Client: The target is Stress-response A/B barrel domain-containing protein, from bacteria.

Target sequence: MVNHIVLWNFNETLTEEQKAEAGRRIKESLEAIKEKAQGVISLEVRVNELASSNKDIALLSSFESVEALNAYQIHPDHVKAGAYIKEVTCNRACFDYESL

Starting minibinder: SEEEYEEALEKARELLEEAKEKGRFVEIGGRDENGDFIVFYFYANNTVAKVRNDEVEIFEVSQEELDEILEEAVKLAGKDITQ

Modelled complex:
Amino acid sequence: MVNHIVLWNFNETLTEEQKAEAGRRIKESLEAIKEKAQGVISLEVRVNELASSNKDIALLSSFESVEALNAYQIHPDHVKAGAYIKEVTCNRACFDYESL
Amino acid sequence: SEEEYEEALEKARELLEEAKEKGRFVEIGGRDENGDFIVFYFYANNTVAKVRNDEVEIFEVSQEELDEILEEAVKLAGKDITQ
Repeated sequence: MVNHIVLWNFNETLTEEQKAEAGRRIKESLEAIKEKAQGVISLEVRVNELASSNKDIALLSSFESVEALNAYQIHPDHVKAGAYIKEVTCNRACFDYESL
Repeated sequence: SEEEYEEALEKARELLEEAKEKGRFVEIGGRDENGDFIVFYFYANNTVAKVRNDEVEIFEVSQEELDEILEEAVKLAGKDITQ
């Protein structure tokens, strides 16, 4: 099982209303891929709700294999969602790990 | 400036080389002359994706074509080359 964690901040040029809309759109766009891509075990987007976080939005996901993760990342819907994410976010950090 | 472009291009080449070695992708985005935001995705298997205005194109390229597309992407992004 491959666990895929990605963290971002929203661009500082966004208003609070724009950040809220971006969070909803990213969540909807990425979570919808769970139903379309093969080998997705879980896929959840979390928008930060606590002041102690220094990141604004997270993808928490797991896949049956590295091949499933790679297929997810090149999936046309992921590519489309990713372009929007790139436009509205910064400070991307990615942490991948295997579990049994 | 041309110096800044060359530095950004060299950084992008280094990122792409590292990404290919480690099985990652590189994502480079910028605004074109019309204000449209364009993103290029460079995958480890010489597959490239381009997104403009929610239109997705995915294609396989030769190494020479890859180098040309990378140059185009860097011109759009300027100094903002990040993974």

Consultant: All structures and changes in binding here are a model's predictions, not measurements.

Client: What happens if the binder takes F to Y at position 25, V to E at position 39 and V to N at position 56?

Consultant: The design scores far below the starting binder, which remains the parent. Originally, F25 rests against target Q73, V39 against A83 and K86, and V56 against V79 and K80. The variant has no reliable placement. Putting polar groups at two packed strand positions may be costly, but the substitutions cannot be judged separately.

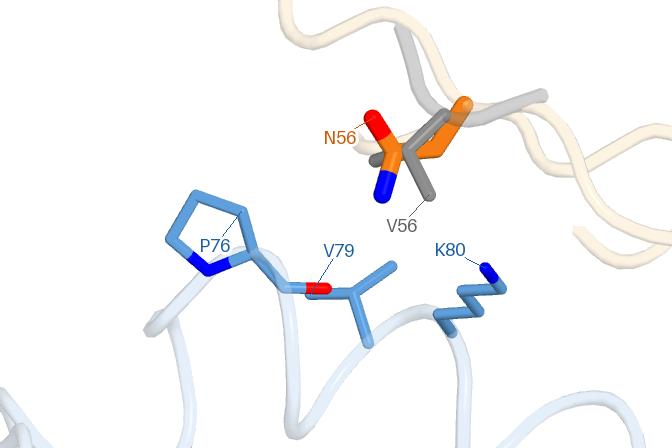
V to N at position 56, overlaid on the parent's pose, with the old side chain gray, the new orange, and target P76, V79 and K80 blue. Only one of the repeated predictions is pictured each time, with dashes for its possible hydrogen bonds; a bond that most other predictions lack is treated as absent in the text.

Client: And F to R at position 25, R to I at position 31 and I to L at position 58?

Consultant: Predicted affinity decreases sharply. In the parent, F25 meets target Q73, R31 forms a salt bridge with target E87, and I58 lies against target P76. Isoleucine cannot keep that bridge, though without a trustworthy complex the cause stays open.

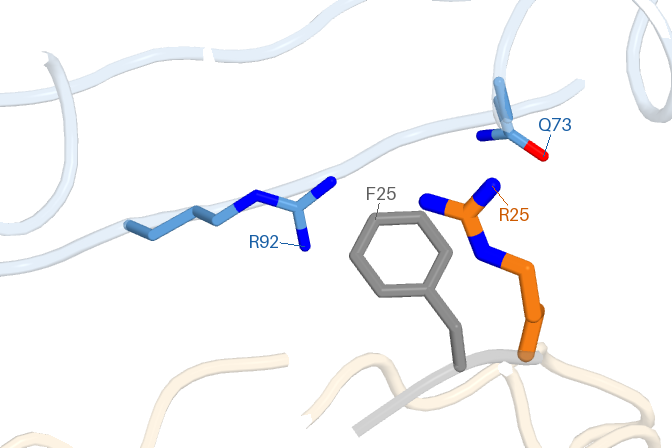
F to R at binder position 25, with target Q73 and R92.

Client: What about D to E at position 54?

Consultant: Predicted affinity is essentially unchanged, so the parent keeps D54. Either acid in this loop pairs with target R25 and leans on target K80. The longer glutamate also forms a salt bridge with K80, to no evident benefit.

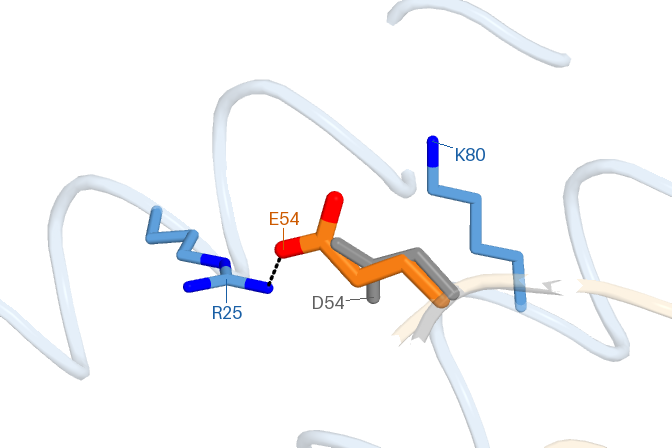
D to E at position 54, with target R25 and K80.

Client: How does F to N at position 37 fare with A to L at position 49?

Consultant: It is much less likely to bind, by the model. The parent's F37 covers target K86 and E87 from the second strand, while A49 meets target V79 from the third. No dependable pose emerges for the variant. Losing the ring or crowding a small site could each be responsible.

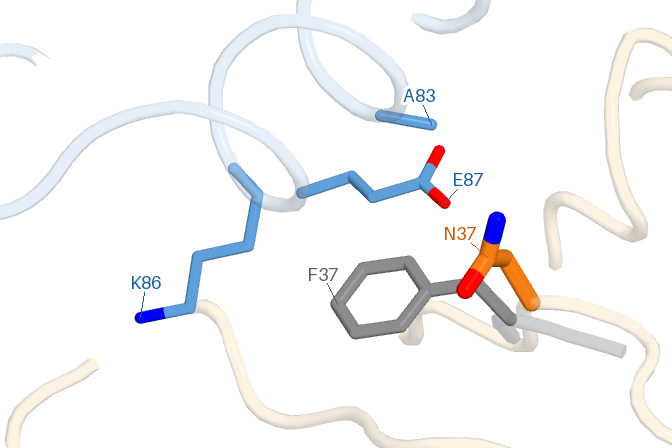
F to N at position 37, overlaid on the parent's pose, with target A83, K86 and E87.

Client: What about E to K at position 21, F to Y at position 37 and T to S at position 82?

Consultant: Together they are predicted to impair binding severely, leaving the new contacts uncertain. In the parent, helical E21 has no lasting contact with the target, F37 lies on K86 and E87, and loop residue T82 hydrogen-bonds to K86. This design alone cannot tell us which change matters.

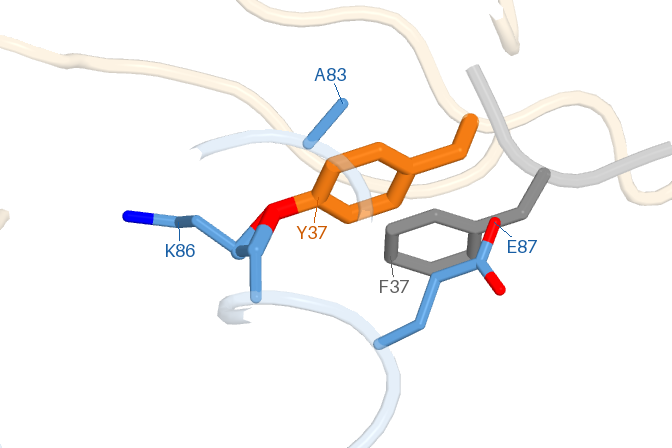
F to Y at position 37, with target A83, K86 and E87.

Client: And F to Y at position 25, F to H at position 37 and V to E at position 51?

Consultant: This scores far below the parent, and the model cannot place it reliably. Besides altering the rings facing target Q73, K86 and E87, it puts a charge where V51 meets target V79 and A83. Those nonpolar side chains offer a carboxylate no partner, which may contribute.

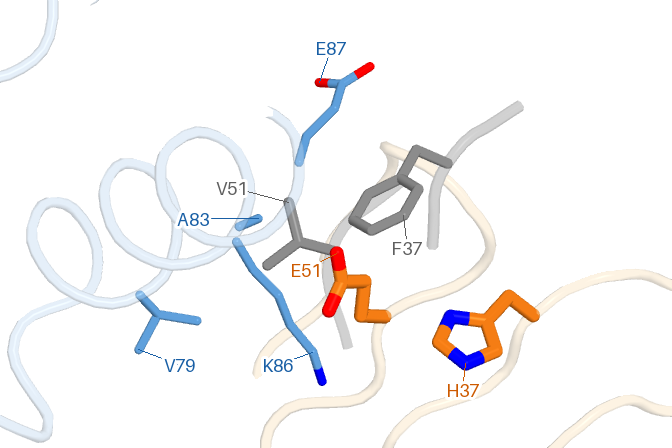
V to E at position 51 and F to H at position 37, with target V79, A83, K86 and E87.

Client: What follows from F to S at position 37 and I to Y at position 58?

Consultant: Predicted affinity decreases greatly, with no convincing bound arrangement. Serine is probably too small to replace the ring along target K86 and E87, while tyrosine adds bulk where I58 meets target P76. Either could be at fault.

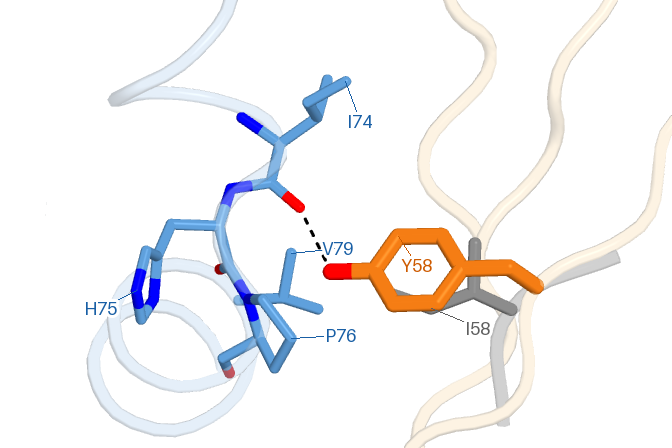
I to Y at position 58, with target I74, H75, P76 and V79.

Client: What does F to Y at position 37 do alone?

Consultant: It makes the design far less likely to bind, by the model. One added hydroxyl on the ring facing target K86 and E87 is enough to lose a reliable pose. Phenylalanine can lie along the hydrocarbon stems of such charged residues, and the site may lack room or a partner for the hydroxyl. This could also explain the earlier design containing Y37.

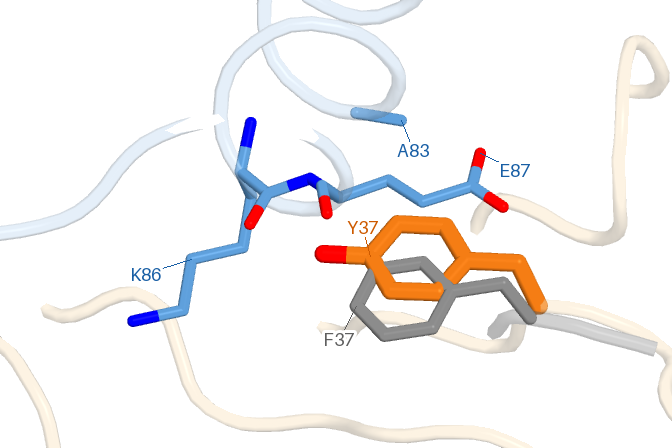
F to Y at position 37, overlaid on the parent's pose, with target A83, K86 and E87.

Client: And F to E at position 25 alone?

Consultant: It is predicted to impair binding greatly. The parent's loop sets F25 against target Q73, whereas the variant has no settled position. A broad ring presumably offers packing that a charged, water-seeking glutamate cannot.

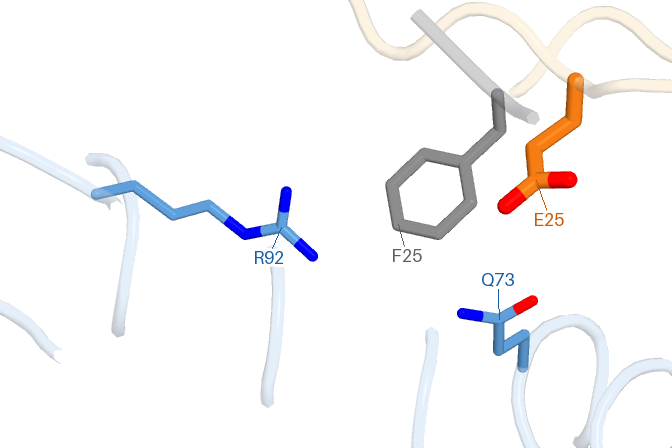
F to E at position 25, with target Q73 and R92.

Client: What about Y to F at position 41?

Consultant: Predicted affinity increases, and this design becomes the parent. On the second strand, Y41 touches target V79 and G82 and hydrogen-bonds to the backbone of G82 and A83. F41 gives up those bonds but packs against V79, G82 and A83, and binder E27 gains a salt bridge with target R92. A helical backbone largely satisfies its own hydrogen bonds, so a plain ring may suit this patch better.

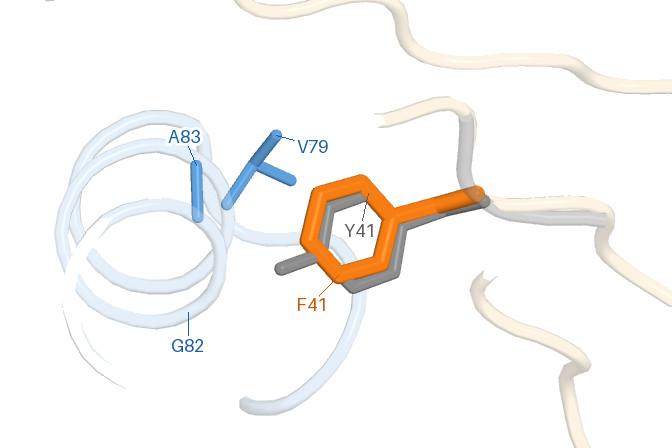
Y to F at position 41, with target V79, G82 and A83.

Client: How about F to L at position 42 with T to N at position 82?

Consultant: The pair scores below the new parent. Neither residue at strand position 42 holds a contact with the target, and both T82 and N82 only graze target K86. The contacts do not explain the drop.

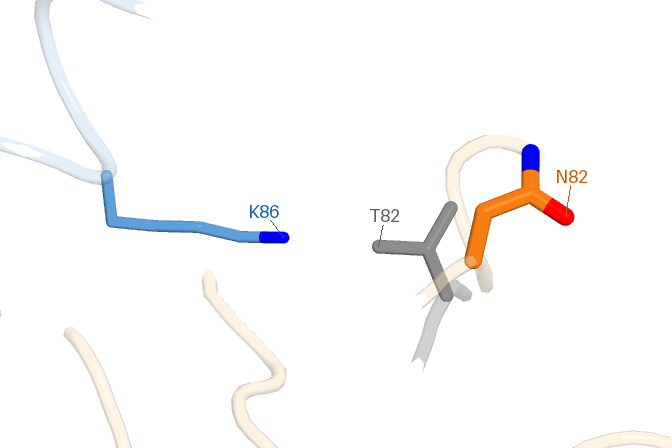
T to N at binder position 82, with target K86.

Client: And F to L at position 42 by itself?

Consultant: Predicted affinity decreases here too, although neither side chain engages the target. Neighbors along a strand point to opposite faces, so F42 may support the binder's core behind F41 and Y43, a space leucine would fill less well.

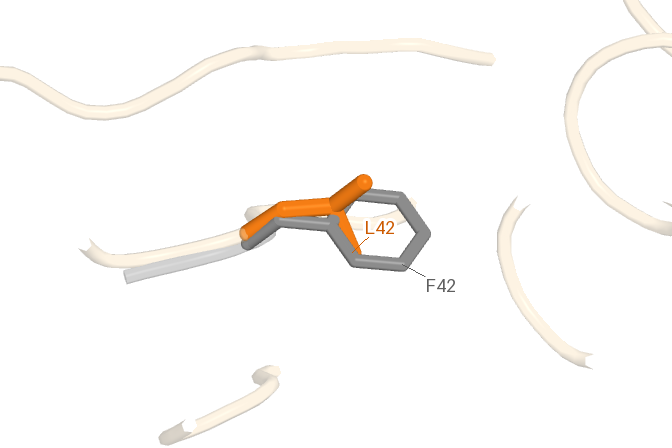
F to L at position 42, with no target residue near enough to draw.

Client: What if F to L at position 42 comes with D to E at position 54 and T to N at position 82?

Consultant: The design is less likely to bind than the parent, by the model. E54 keeps the aspartate's contacts with target R25 and K80, N82 loses the faint touch on target K86, and L42 stays off the interface. Given its effect alone, L42 is the likeliest cause.

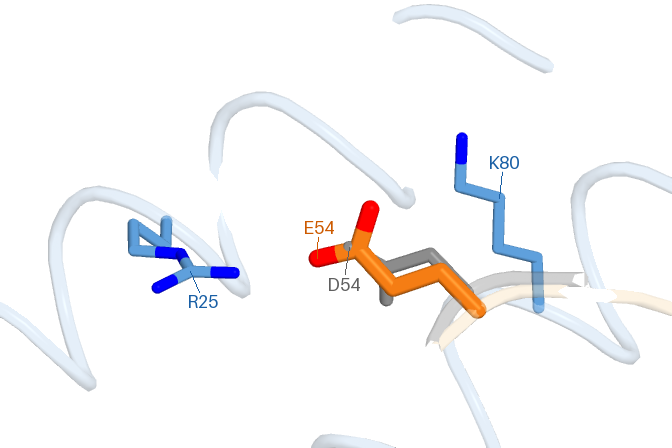
D to E at position 54, with target R25 and K80.

Client: What about F to P at position 25, T to Q at position 47 and D to G at position 54?

Consultant: It scores about level with the parent and is not carried forward. P25 still meets target Q73, and Q47 still meets target I74, which binder I58 now also reaches. G54 loses the salt bridge with target R25 and only brushes K80. Apparently neither that bridge nor an aromatic ring at position 25 is essential, although gains and losses could be cancelling.

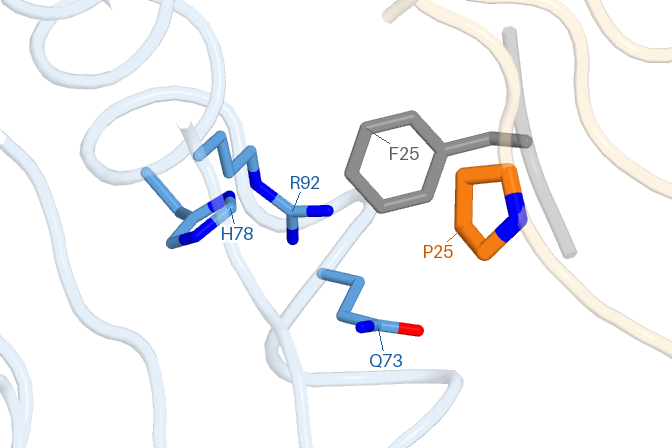
F to P at position 25, with target Q73, H78 and R92.

Client: And T to I at position 47, D to E at position 54 and A to V at position 77?

Consultant: These are predicted to improve binding, and all three join F41 in the parent. I47 touches target I74 less than threonine does, E54 adds a salt bridge with target K80 to the one with R25, and loop position 77 stays out of steady contact. Elsewhere, binder E27 switches its salt bridge from target R92 to K86, binder Y43 reaches target V79, and binder D80 settles against target K86. Since E54 alone is neutral in the starting binder, no single substitution can take the credit.

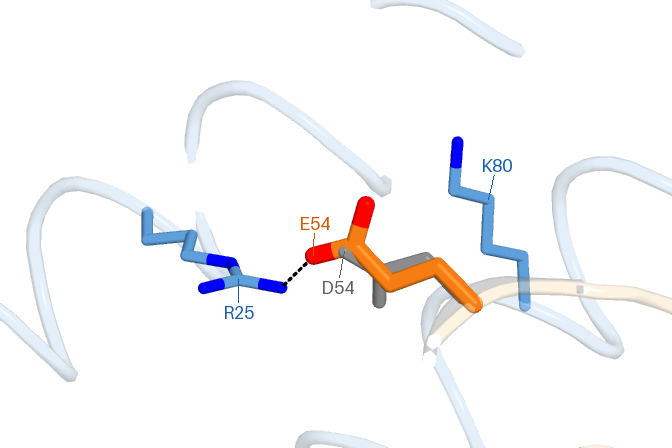
D to E at position 54, with target R25 and K80.

Client: What comes of R to E at position 31, F to H at position 41 and V to F at position 51?

Consultant: Predicted affinity decreases steeply, and no credible complex remains. E31 puts a like charge where arginine pairs with target E87. H41 brings polarity to the target's V79, G82 and A83 patch, and F51 may overfill valine's place against V79 and A83. Any of these could contribute.

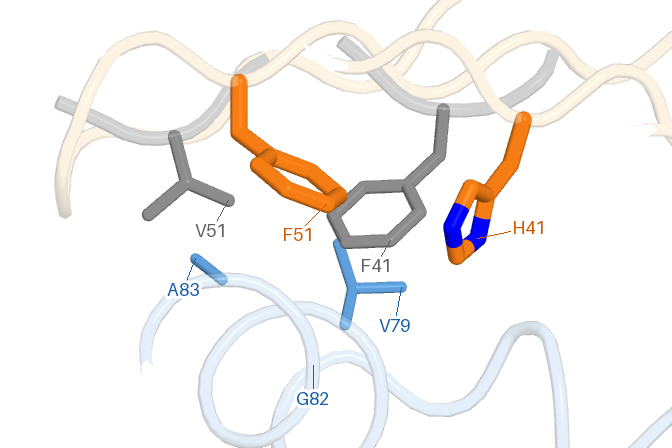
V to F at position 51 and F to H at position 41, with target V79, G82 and A83.

Client: And R to N at position 31 with F to W at position 41?

Consultant: This scores below the parent. N31 loses the salt bridge with target E87, while W41 covers the same residues as phenylalanine. Binder Y43 also loses target V79, and E54 its bridge with target K80. The missing charge may matter, or the larger ring may displace its neighbors.

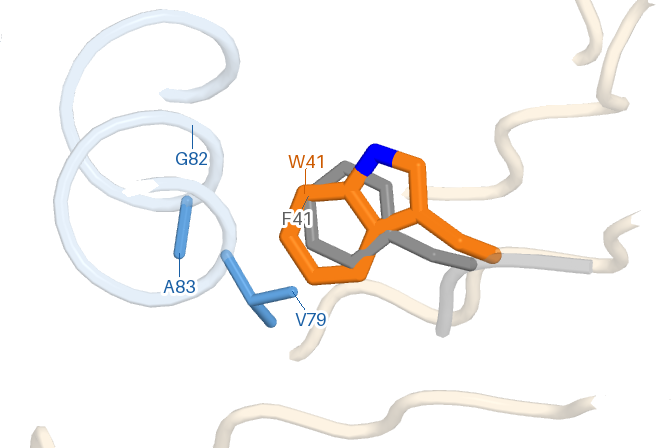
F to W at position 41, with target V79, G82 and A83.

Client: What about D to L at position 32 with T to N at position 82?

Consultant: The design is more likely to bind, by the model, and both substitutions are kept. Strand position 32 has no stable target contact before or after, and N82 hydrogen-bonds to target K86, as T82 does in this parent. Binder Q83 gains a backbone hydrogen bond with target R92, while E27 loses its salt bridge with K86. The tail may sit better, but the contacts do not single out either substitution.

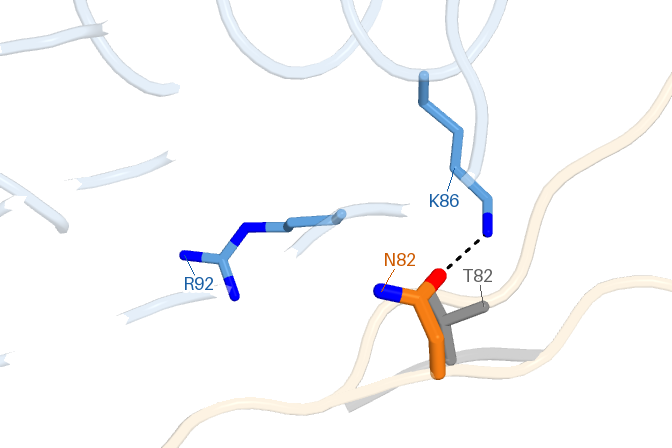
T to N at binder position 82, with target K86 and R92.

Client: Which design is best overall?

Consultant: That one, which scores far above the start. It carries L32, F41, I47, E54, V77 and N82.

Final sequence: SEEEYEEALEKARELLEEAKEKGRFVEIGGRLENGDFIVFFFYANNIVAKVRNEEVEIFEVSQEELDEILEEAVKLVGKDINQ

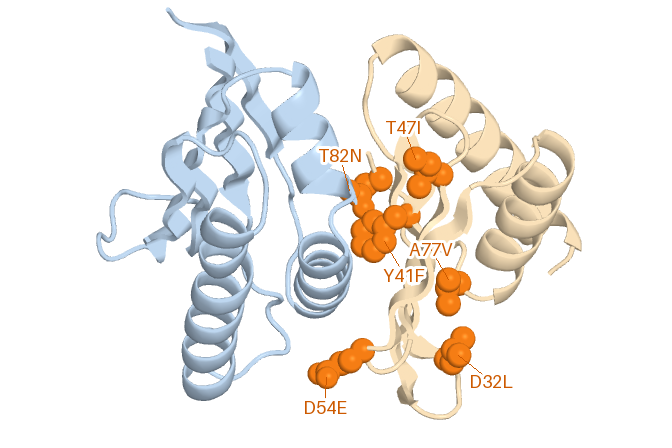
The whole final complex, with the target pale blue, the binder pale orange and side chains that differ from the start as orange spheres.

Client: So what does this target want from a binder?

Consultant: The predictions favor a mostly nonpolar sheet laid against the target's helical surface from Q73 to E87. The clearest preferences are phenylalanine at binder position 41, over target V79, G82 and A83, and phenylalanine at position 37, along target K86 and E87. Tyrosine scores below it at both. Compact V39, A49, V51 and V56 surround these rings, with I58 on target P76 and Y43 hydrogen-bonding to the backbone of target Q73, though none of these is varied alone.

At the rim, the favored design pairs binder R31 with target E87 and an acid at position 54 with target R25, the latter apparently dispensable. Its tail, through D80, N82 and Q83, makes polar contacts with target K86 and R92. Binder position 25 seems to need a side chain that packs against target Q73, such as phenylalanine or perhaps proline.

The predictions argue against glutamate at position 25, replacing F37, and shrinking F42 to leucine, even though it lies outside the interface. More tentatively, since the evidence comes from combined substitutions, they disfavor removing R31 or putting polar or bulky side chains in the compact nonpolar positions.